Researcher: Which surface of the target does this minibinder cover?

Modeller: The target is a MIP18 family-like domain-containing protein from Lactobacillaceae. The binder, 93 residues long, covers a patch made mostly of loops, where hydrophobic side chains lie beside acidic ones and exposed backbone. Every structure and binding effect we discuss is computed, not measured.

Researcher: The target sequence is MTDFKTTGMAALSQVIDPELGVDIVSLGLIYDVTNDAQGHCVVTMTLTMMGCPLTDILSNRIVTTMKAVAGVEDVAINLVWSPAWSIARMSREARVMLGV

The starting binder is SDWDEALEELRRLFRLAERGSSTEEFRYFMEEFYRMMKRFIRDARRRRGINLDEEEEEADELYAAGFEANDHEAYANIFFRFLRLLLRLRRRL

A model of the two together, with the target as the first chain:
Amino acid sequence: MTDFKTTGMAALSQVIDPELGVDIVSLGLIYDVTNDAQGHCVVTMTLTMMGCPLTDILSNRIVTTMKAVAGVEDVAINLVWSPAWSIARMSREARVMLGV
Amino acid sequence: SDWDEALEELRRLFRLAERGSSTEEFRYFMEEFYRMMKRFIRDARRRRGINLDEEEEEADELYAAGFEANDHEAYANIFFRFLRLLLRLRRRL
Repeated sequence: MTDFKTTGMAALSQVIDPELGVDIVSLGLIYDVTNDAQGHCVVTMTLTMMGCPLTDILSNRIVTTMKAVAGVEDVAINLVWSPAWSIARMSREARVMLGV
Repeated sequence: SDWDEALEELRRLFRLAERGSSTEEFRYFMEEFYRMMKRFIRDARRRRGINLDEEEEEADELYAAGFEANDHEAYANIFFRFLRLLLRLRRRL
């Protein structure tokens, strides 16, 4: 059994960016995920640009997904812009899927 | 289809930008792609009668931002944002 970050990242890999068709972990959007002893989960993440119209859709999918993880009682999204997202954050798998 | 060809051209431009396109090559290809995007938006408006003002504004902003780009990562980021916009347009059409 691994730490919560490993479990949380695996769960978040189920969340698909609806425009790109690639999961948000492979896109490099998730910076950290934590869960405290009371089950307060925090997902620290970014988006490919400030003002992204997908913010609400992705936030809702993340909350739903993380609430299904054992030990999670509630979920907060910590949306950050530093460090900025860049293409270097994408996994090799994401680049293959996008053909880039 | 025209969408498939556009996607393949954009993917090619992304890879060239990442590997070392000169600024002159980047701007030439960015202008070509931008003109193609504007044609897609114009044609979609005419054929479907849908509001694409936000998408056109984003394309114009990316074009303008491309002139400020000055390294290969910045070039690749511009083409990646064009890719996202093209895929969004395809989903709407």

Call the best design so far the template. What happens with E73K+R84Y?

Modeller: Both sit in binder helix 4. E73 hydrogen-bonds to target S86, while R84 forms salt bridges with target D17 and E19, hydrogen-bonds to T48 and rests against L20. Predicted affinity decreases, and the variant has no reliable placement. Tyrosine cannot replace arginine's charge, a plausible cause, though E73K may contribute.

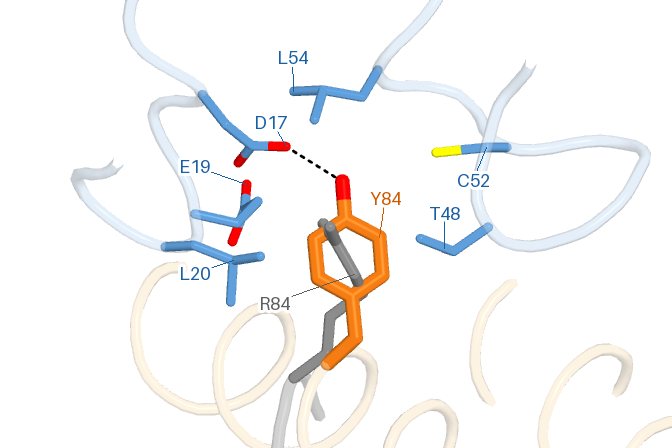
Binder edit R84Y near target D17, E19, L20 and T48, with the old side chain gray, the new one orange and target residues blue. Each close-up shows one of several predicted models, with close polar atoms joined by dashes; the text counts only contacts that most of the models share.

Researcher: What about R11Y alone?

Modeller: R11, in binder helix 1, hydrogen-bonds to the backbone of target L98 and lies against L98 and G99. The predicted loss is large. The new contacts are uncertain, but a rigid ring probably cannot reach that backbone as a flexible side chain does.

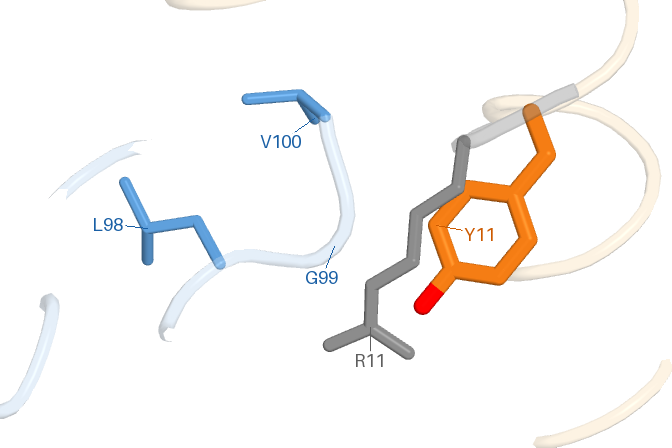
R11Y beside target L98, G99 and V100, with the variant laid onto the template's pose.

Researcher: And E58K+R84K+R88N?

Modeller: Binder E58, in helix 3, grazes target M49. R84 pairs with target D17 and E19, and R88, a turn along, also pairs with E19. The modelled interface deteriorates, leaving no dependable pose. Lysine keeps the charge at 84 but lacks arginine's broad hydrogen-bonding head, and asparagine removes the charge at 88. Any of the edits could be responsible.

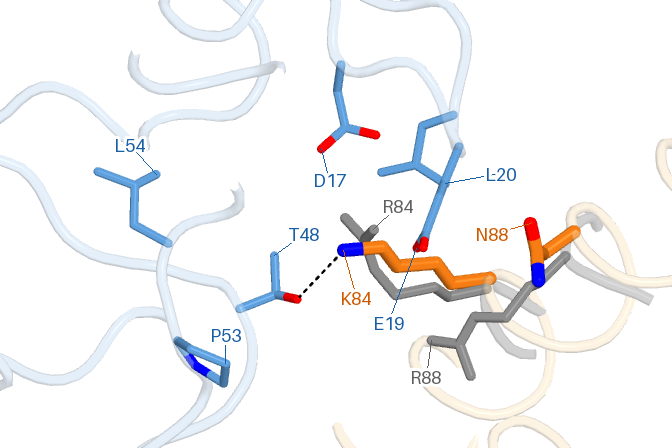
R84K and R88N near target D17, E19, T48 and P53.

Researcher: How does R11A+E18L+R81M fare?

Modeller: Binder R11 holds the backbone of target L98, E18 in helix 1 forms a salt bridge with target R95, and R81 in helix 4 brushes target M49. The variant is predicted to diminish binding sharply, and its position is unresolved. Removing both polar links from helix 1 may be the cost.

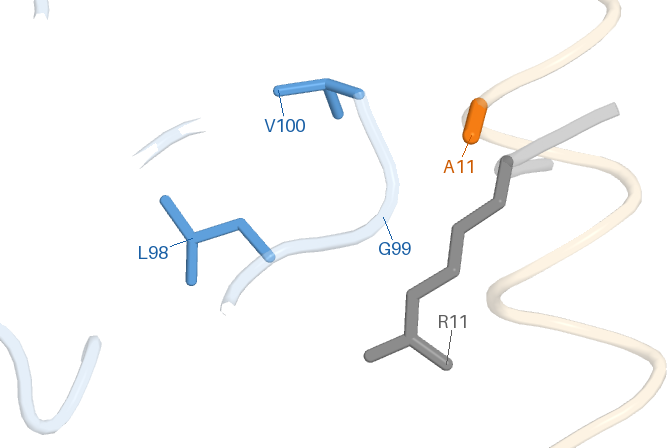
R11A beside target L98, G99 and V100.

Researcher: What does E58D+E73K do?

Modeller: It shortens the binder's acid near target M49 and reverses the charge that faces target S86. Predicted affinity decreases, with no trustworthy contacts to inspect. Both variants containing E73K lose ground, which casts suspicion on lysine there, but neither isolates it.

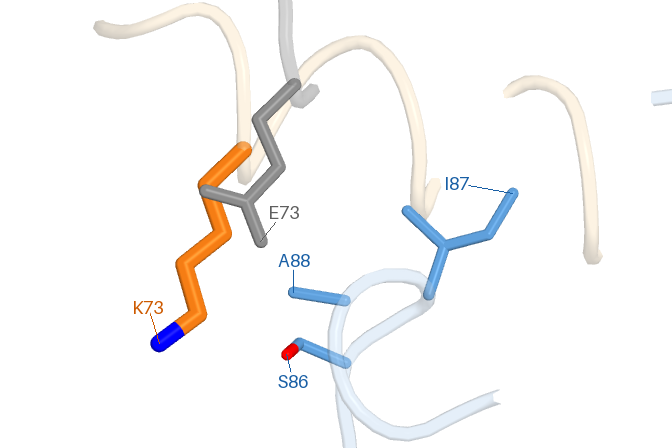
E73K near target S86, I87 and A88.

Researcher: And E73F+R88E+R91E?

Modeller: Along binder helix 4, E73 bonds to target S86, R88 pairs with target E19, and R91 touches E19 while hydrogen-bonding to the backbone of target P18. The modelled interface deteriorates greatly. No pose is convincing, but I suspect repulsion, since the new acids would face an acidic loop.

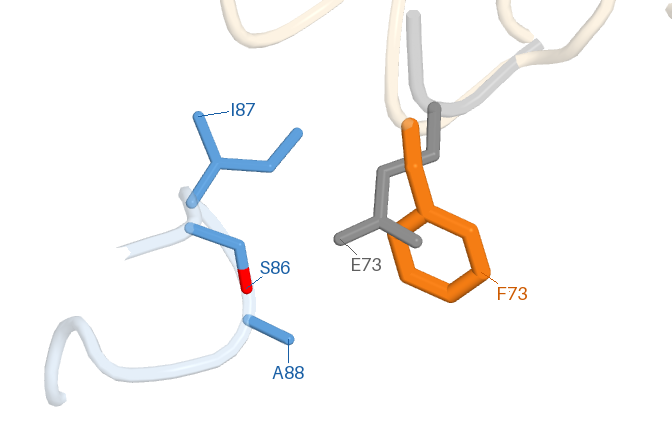
E73F near target S86, I87 and A88, with the variant superimposed on the template's pose.

Researcher: What comes of L83M?

Modeller: Binder L83, in helix 4, only skims target V100. Predicted binding is about the same, so the template stays. Methionine settles against target L98 and V100, and binder R88 picks up target P53. Extra contact evidently need not bring a predicted gain.

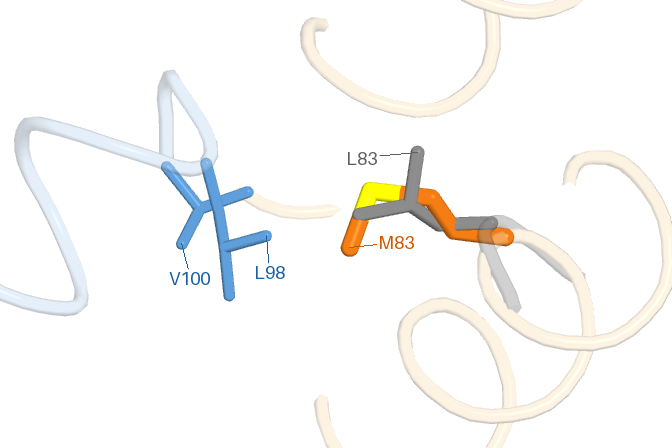
L83M beside target L98 and V100.

Researcher: How about E18R+E73D+R91T?

Modeller: Binder E18 pairs with target R95, E73 bonds to target S86, and R91 reaches target P18 and E19. The result is a predicted loss, with the docking uncertain. Arginine at 18 would put like charges together, although the shorter side chains at 73 and 91 could also miss their partners.

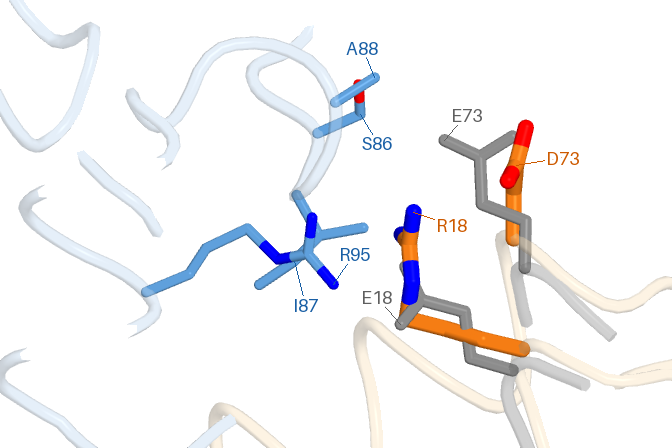
E18R and E73D near target S86, I87 and R95.

Researcher: What follows from E58V+N77Y+R84N?

Modeller: Binder E58 lightly touches target M49, N77 in helix 4 brushes target S86 and I87, and R84 bridges target D17 and E19. Predicted affinity decreases steeply, and no clear pose emerges. Every variant replacing R84 has fared poorly, suggesting that its network matters, though always with other edits present. Here tyrosine at 77 might also crowd the interface.

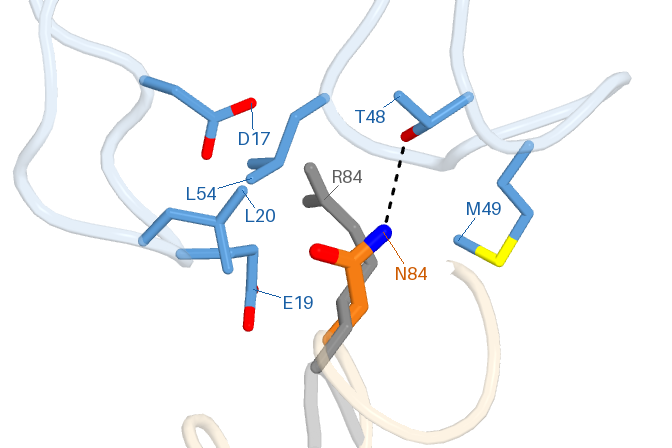
R84N among target D17, E19, L20 and T48.

Researcher: And R15E by itself?

Modeller: R15, in binder helix 1, hydrogen-bonds to the backbone of target G99 and leans on V100. The edit is predicted to diminish binding. Its geometry is unsettled, but glutamate cannot donate that hydrogen bond and may be repelled by the carboxylate ending the target chain.

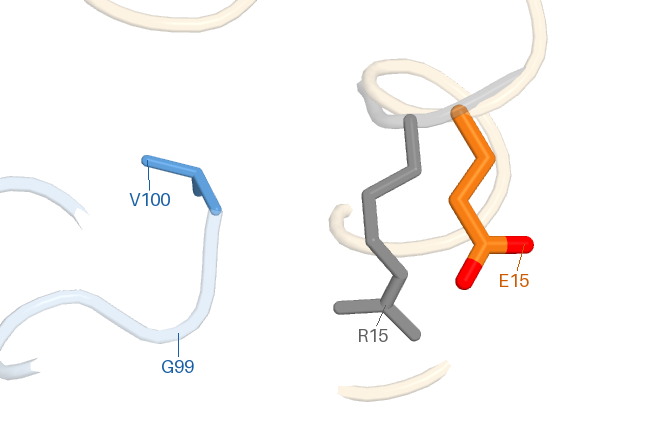
R15E beside target G99 and V100, with the variant overlaid on the template's pose.

Researcher: What happens with E73I?

Modeller: This removes the binder's hydrogen bond to target S86. Predicted affinity holds roughly steady, and the starting design remains the template. Isoleucine makes only glancing contact with S86, so that bond looks dispensable, and its removal alone is unlikely to explain the earlier losses.

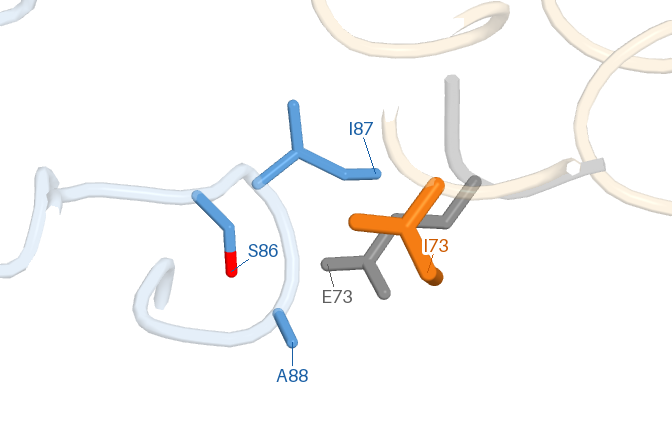
E73I near target S86, I87 and A88.

Researcher: What about R81N?

Modeller: Binder R81 has just a marginal contact with target M49. The modelled interface improves, and this variant becomes the template. Asparagine hydrogen-bonds to both the backbone and side chain of target T48 and nestles against T48 and M49. Elsewhere, binder L62 meets M49, and binder N77 bonds to the backbone of target W85. A short amide, able to donate and accept hydrogen bonds, seems to fit this loop and may let its neighbours seat more closely.

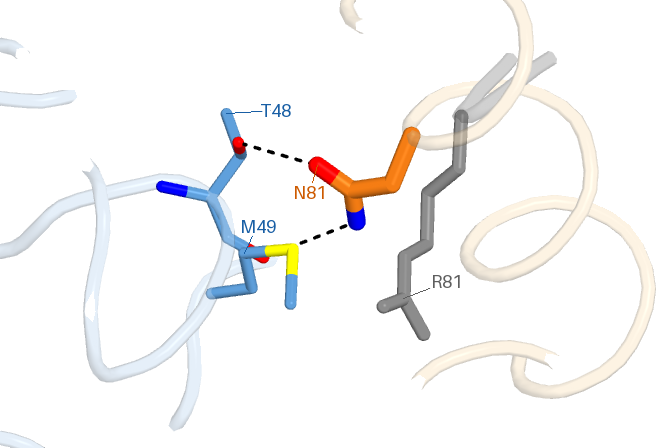
R81N beside target T48 and M49.

Researcher: How does R11Q fare?

Modeller: In this template, binder R11 bonds to the backbone of target L98 and touches G99. Predicted binding is essentially unchanged, so the template stays. Glutamine keeps both contacts. Set beside the tyrosine and alanine variants, this suggests that the position needs a flexible hydrogen-bond donor more than a charge.

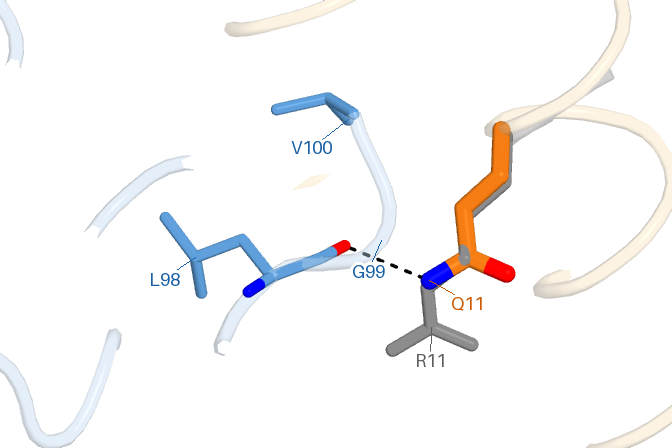
R11Q beside target L98, G99 and V100.

Researcher: And R91N?

Modeller: Binder R91 now only skirts target P18 and E19. The modelled interface is about as good as before, and the edit is not kept. Asparagine makes the same faint contacts, so arginine probably contributes little here.

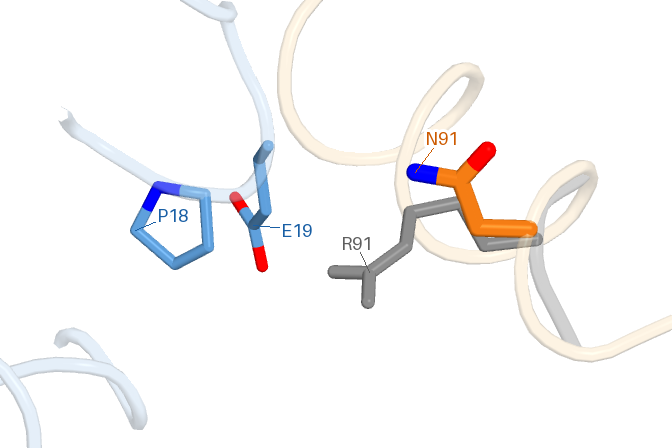
R91N near target P18 and E19.

Researcher: What does F26Y+L83I+L87Y do?

Modeller: Binder F26, in helix 2, has no consistent target contact. In helix 4, L83 grazes target V100, and L87 grazes target E19 and L20. Together the edits are predicted to boost binding, and all enter the template. Y87 lies against target L20 and L98, while Y26 and I83 behave like their predecessors. The larger ring plausibly fills space between those leucines, but no variant separates its effect from the others.

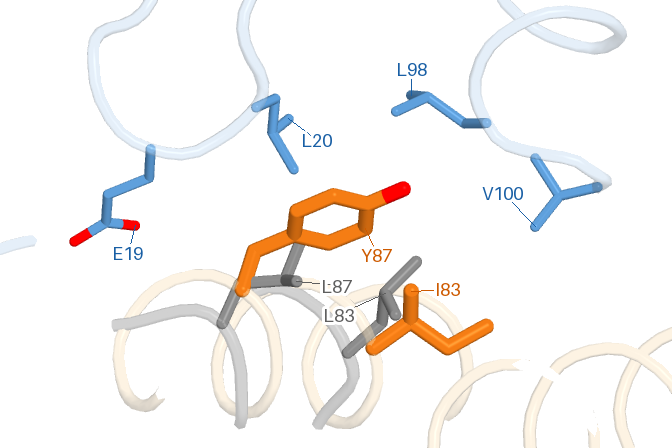
L87Y and L83I near target E19, L20, L98 and V100.

Researcher: What comes of F14M+R88N?

Modeller: Binder F14, in helix 1, sits against target I87 and V100. Binder R88 contacts target P53 and forms a salt bridge with E19. There is a large predicted loss, so the template stands. M14 retains the same partners, and N88 still touches E19, but without the salt bridge or P53. Binder E18 gains target I87, whereas binder F80 loses target V100 and Y87 loses target L98. Looser hydrophobic packing and the missing charge could each be to blame.

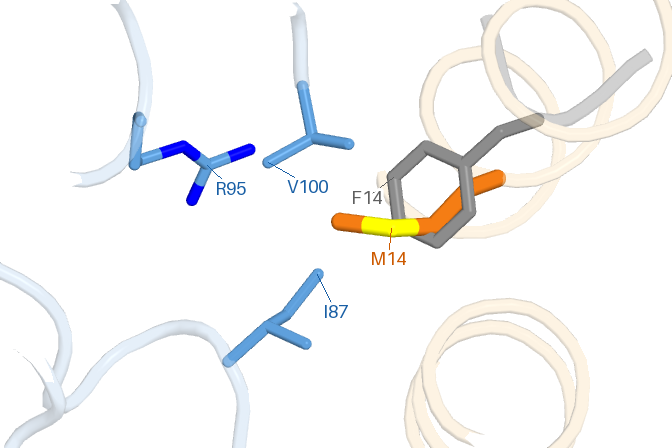
F14M near target I87, R95 and V100.

Researcher: How about E58T+R91G?

Modeller: In the current template, binder E58 rests on target M49 and R91 on target E19. Predicted affinity hardly moves, and neither edit is carried forward. Threonine keeps the M49 contact, glycine has no stable partner, and binder R15 loses its bond to the backbone of target G99. Neither replaced charge appears essential.

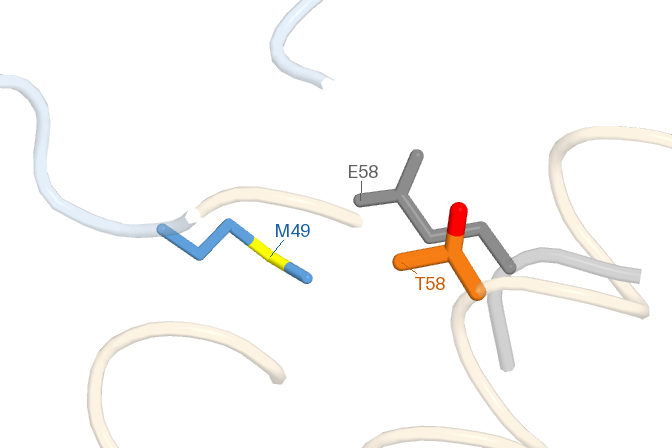
E58T beside target M49.

Researcher: And R11Q+R91L?

Modeller: Binder R11 bonds to the backbone of target L98 and touches G99, while R91 lies against target E19. Predicted affinity increases, making this the template. Q11 and L91 keep the same contacts, so these do not explain the gain. R11Q alone is neutral on an earlier template, which hints at the leucine or the combination without settling it.

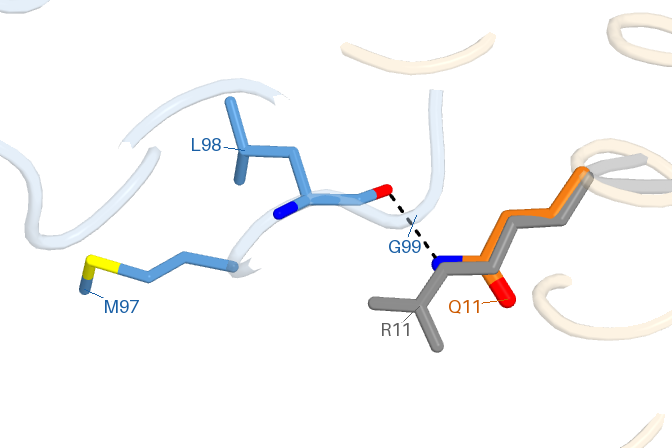
R11Q beside target M97, L98 and G99.

Researcher: Which design is best overall?

Modeller: That one, carrying R11Q+F26Y+R81N+L83I+L87Y+R91L. It shows a large predicted gain over the start, and its interface is modelled with confidence.

Its sequence is SDWDEALEELQRLFRLAERGSSTEEYRYFMEEFYRMMKRFIRDARRRRGINLDEEEEEADELYAAGFEANDHEAYANIFFNFIRLLYRLRLRL

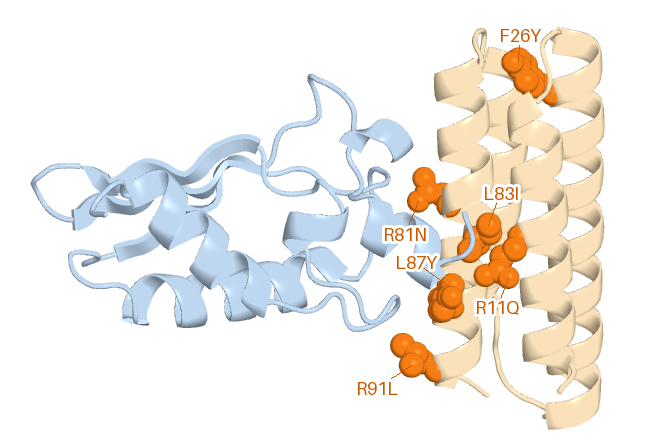
The whole final complex, with the target pale blue, the binder pale orange and side chains that differ from the start as orange spheres.

Researcher: What does this target want from a binder?

Modeller: The predictions favor an aromatic centre with well-placed polar groups around it. Binder F80, never edited, contacts target L20, W85, I87, M90, L98 and V100, flanked by binder F14 and Y87. Facing the target's acidic loop, they favor arginine at binder positions 84 and 88. At 81, a short amide matched to target T48 is the one gain traced to a single edit, and binder N77 bonds to the target backbone nearby.

On binder helix 1, they favor a flexible donor, glutamine or arginine, at 11, arginine at 15 near the target's chain end, and glutamate at 18 opposite target R95. Binder positions 58, 73, 83 and 91 tolerate some variety.

The clearest things to avoid are tyrosine at 11 and glutamate at 15. With less certainty, because those edits come in groups, the predictions also argue against acids facing target E19, a positive charge facing target R95, lysine at binder position 73, and giving up binder F14, R84 or R88.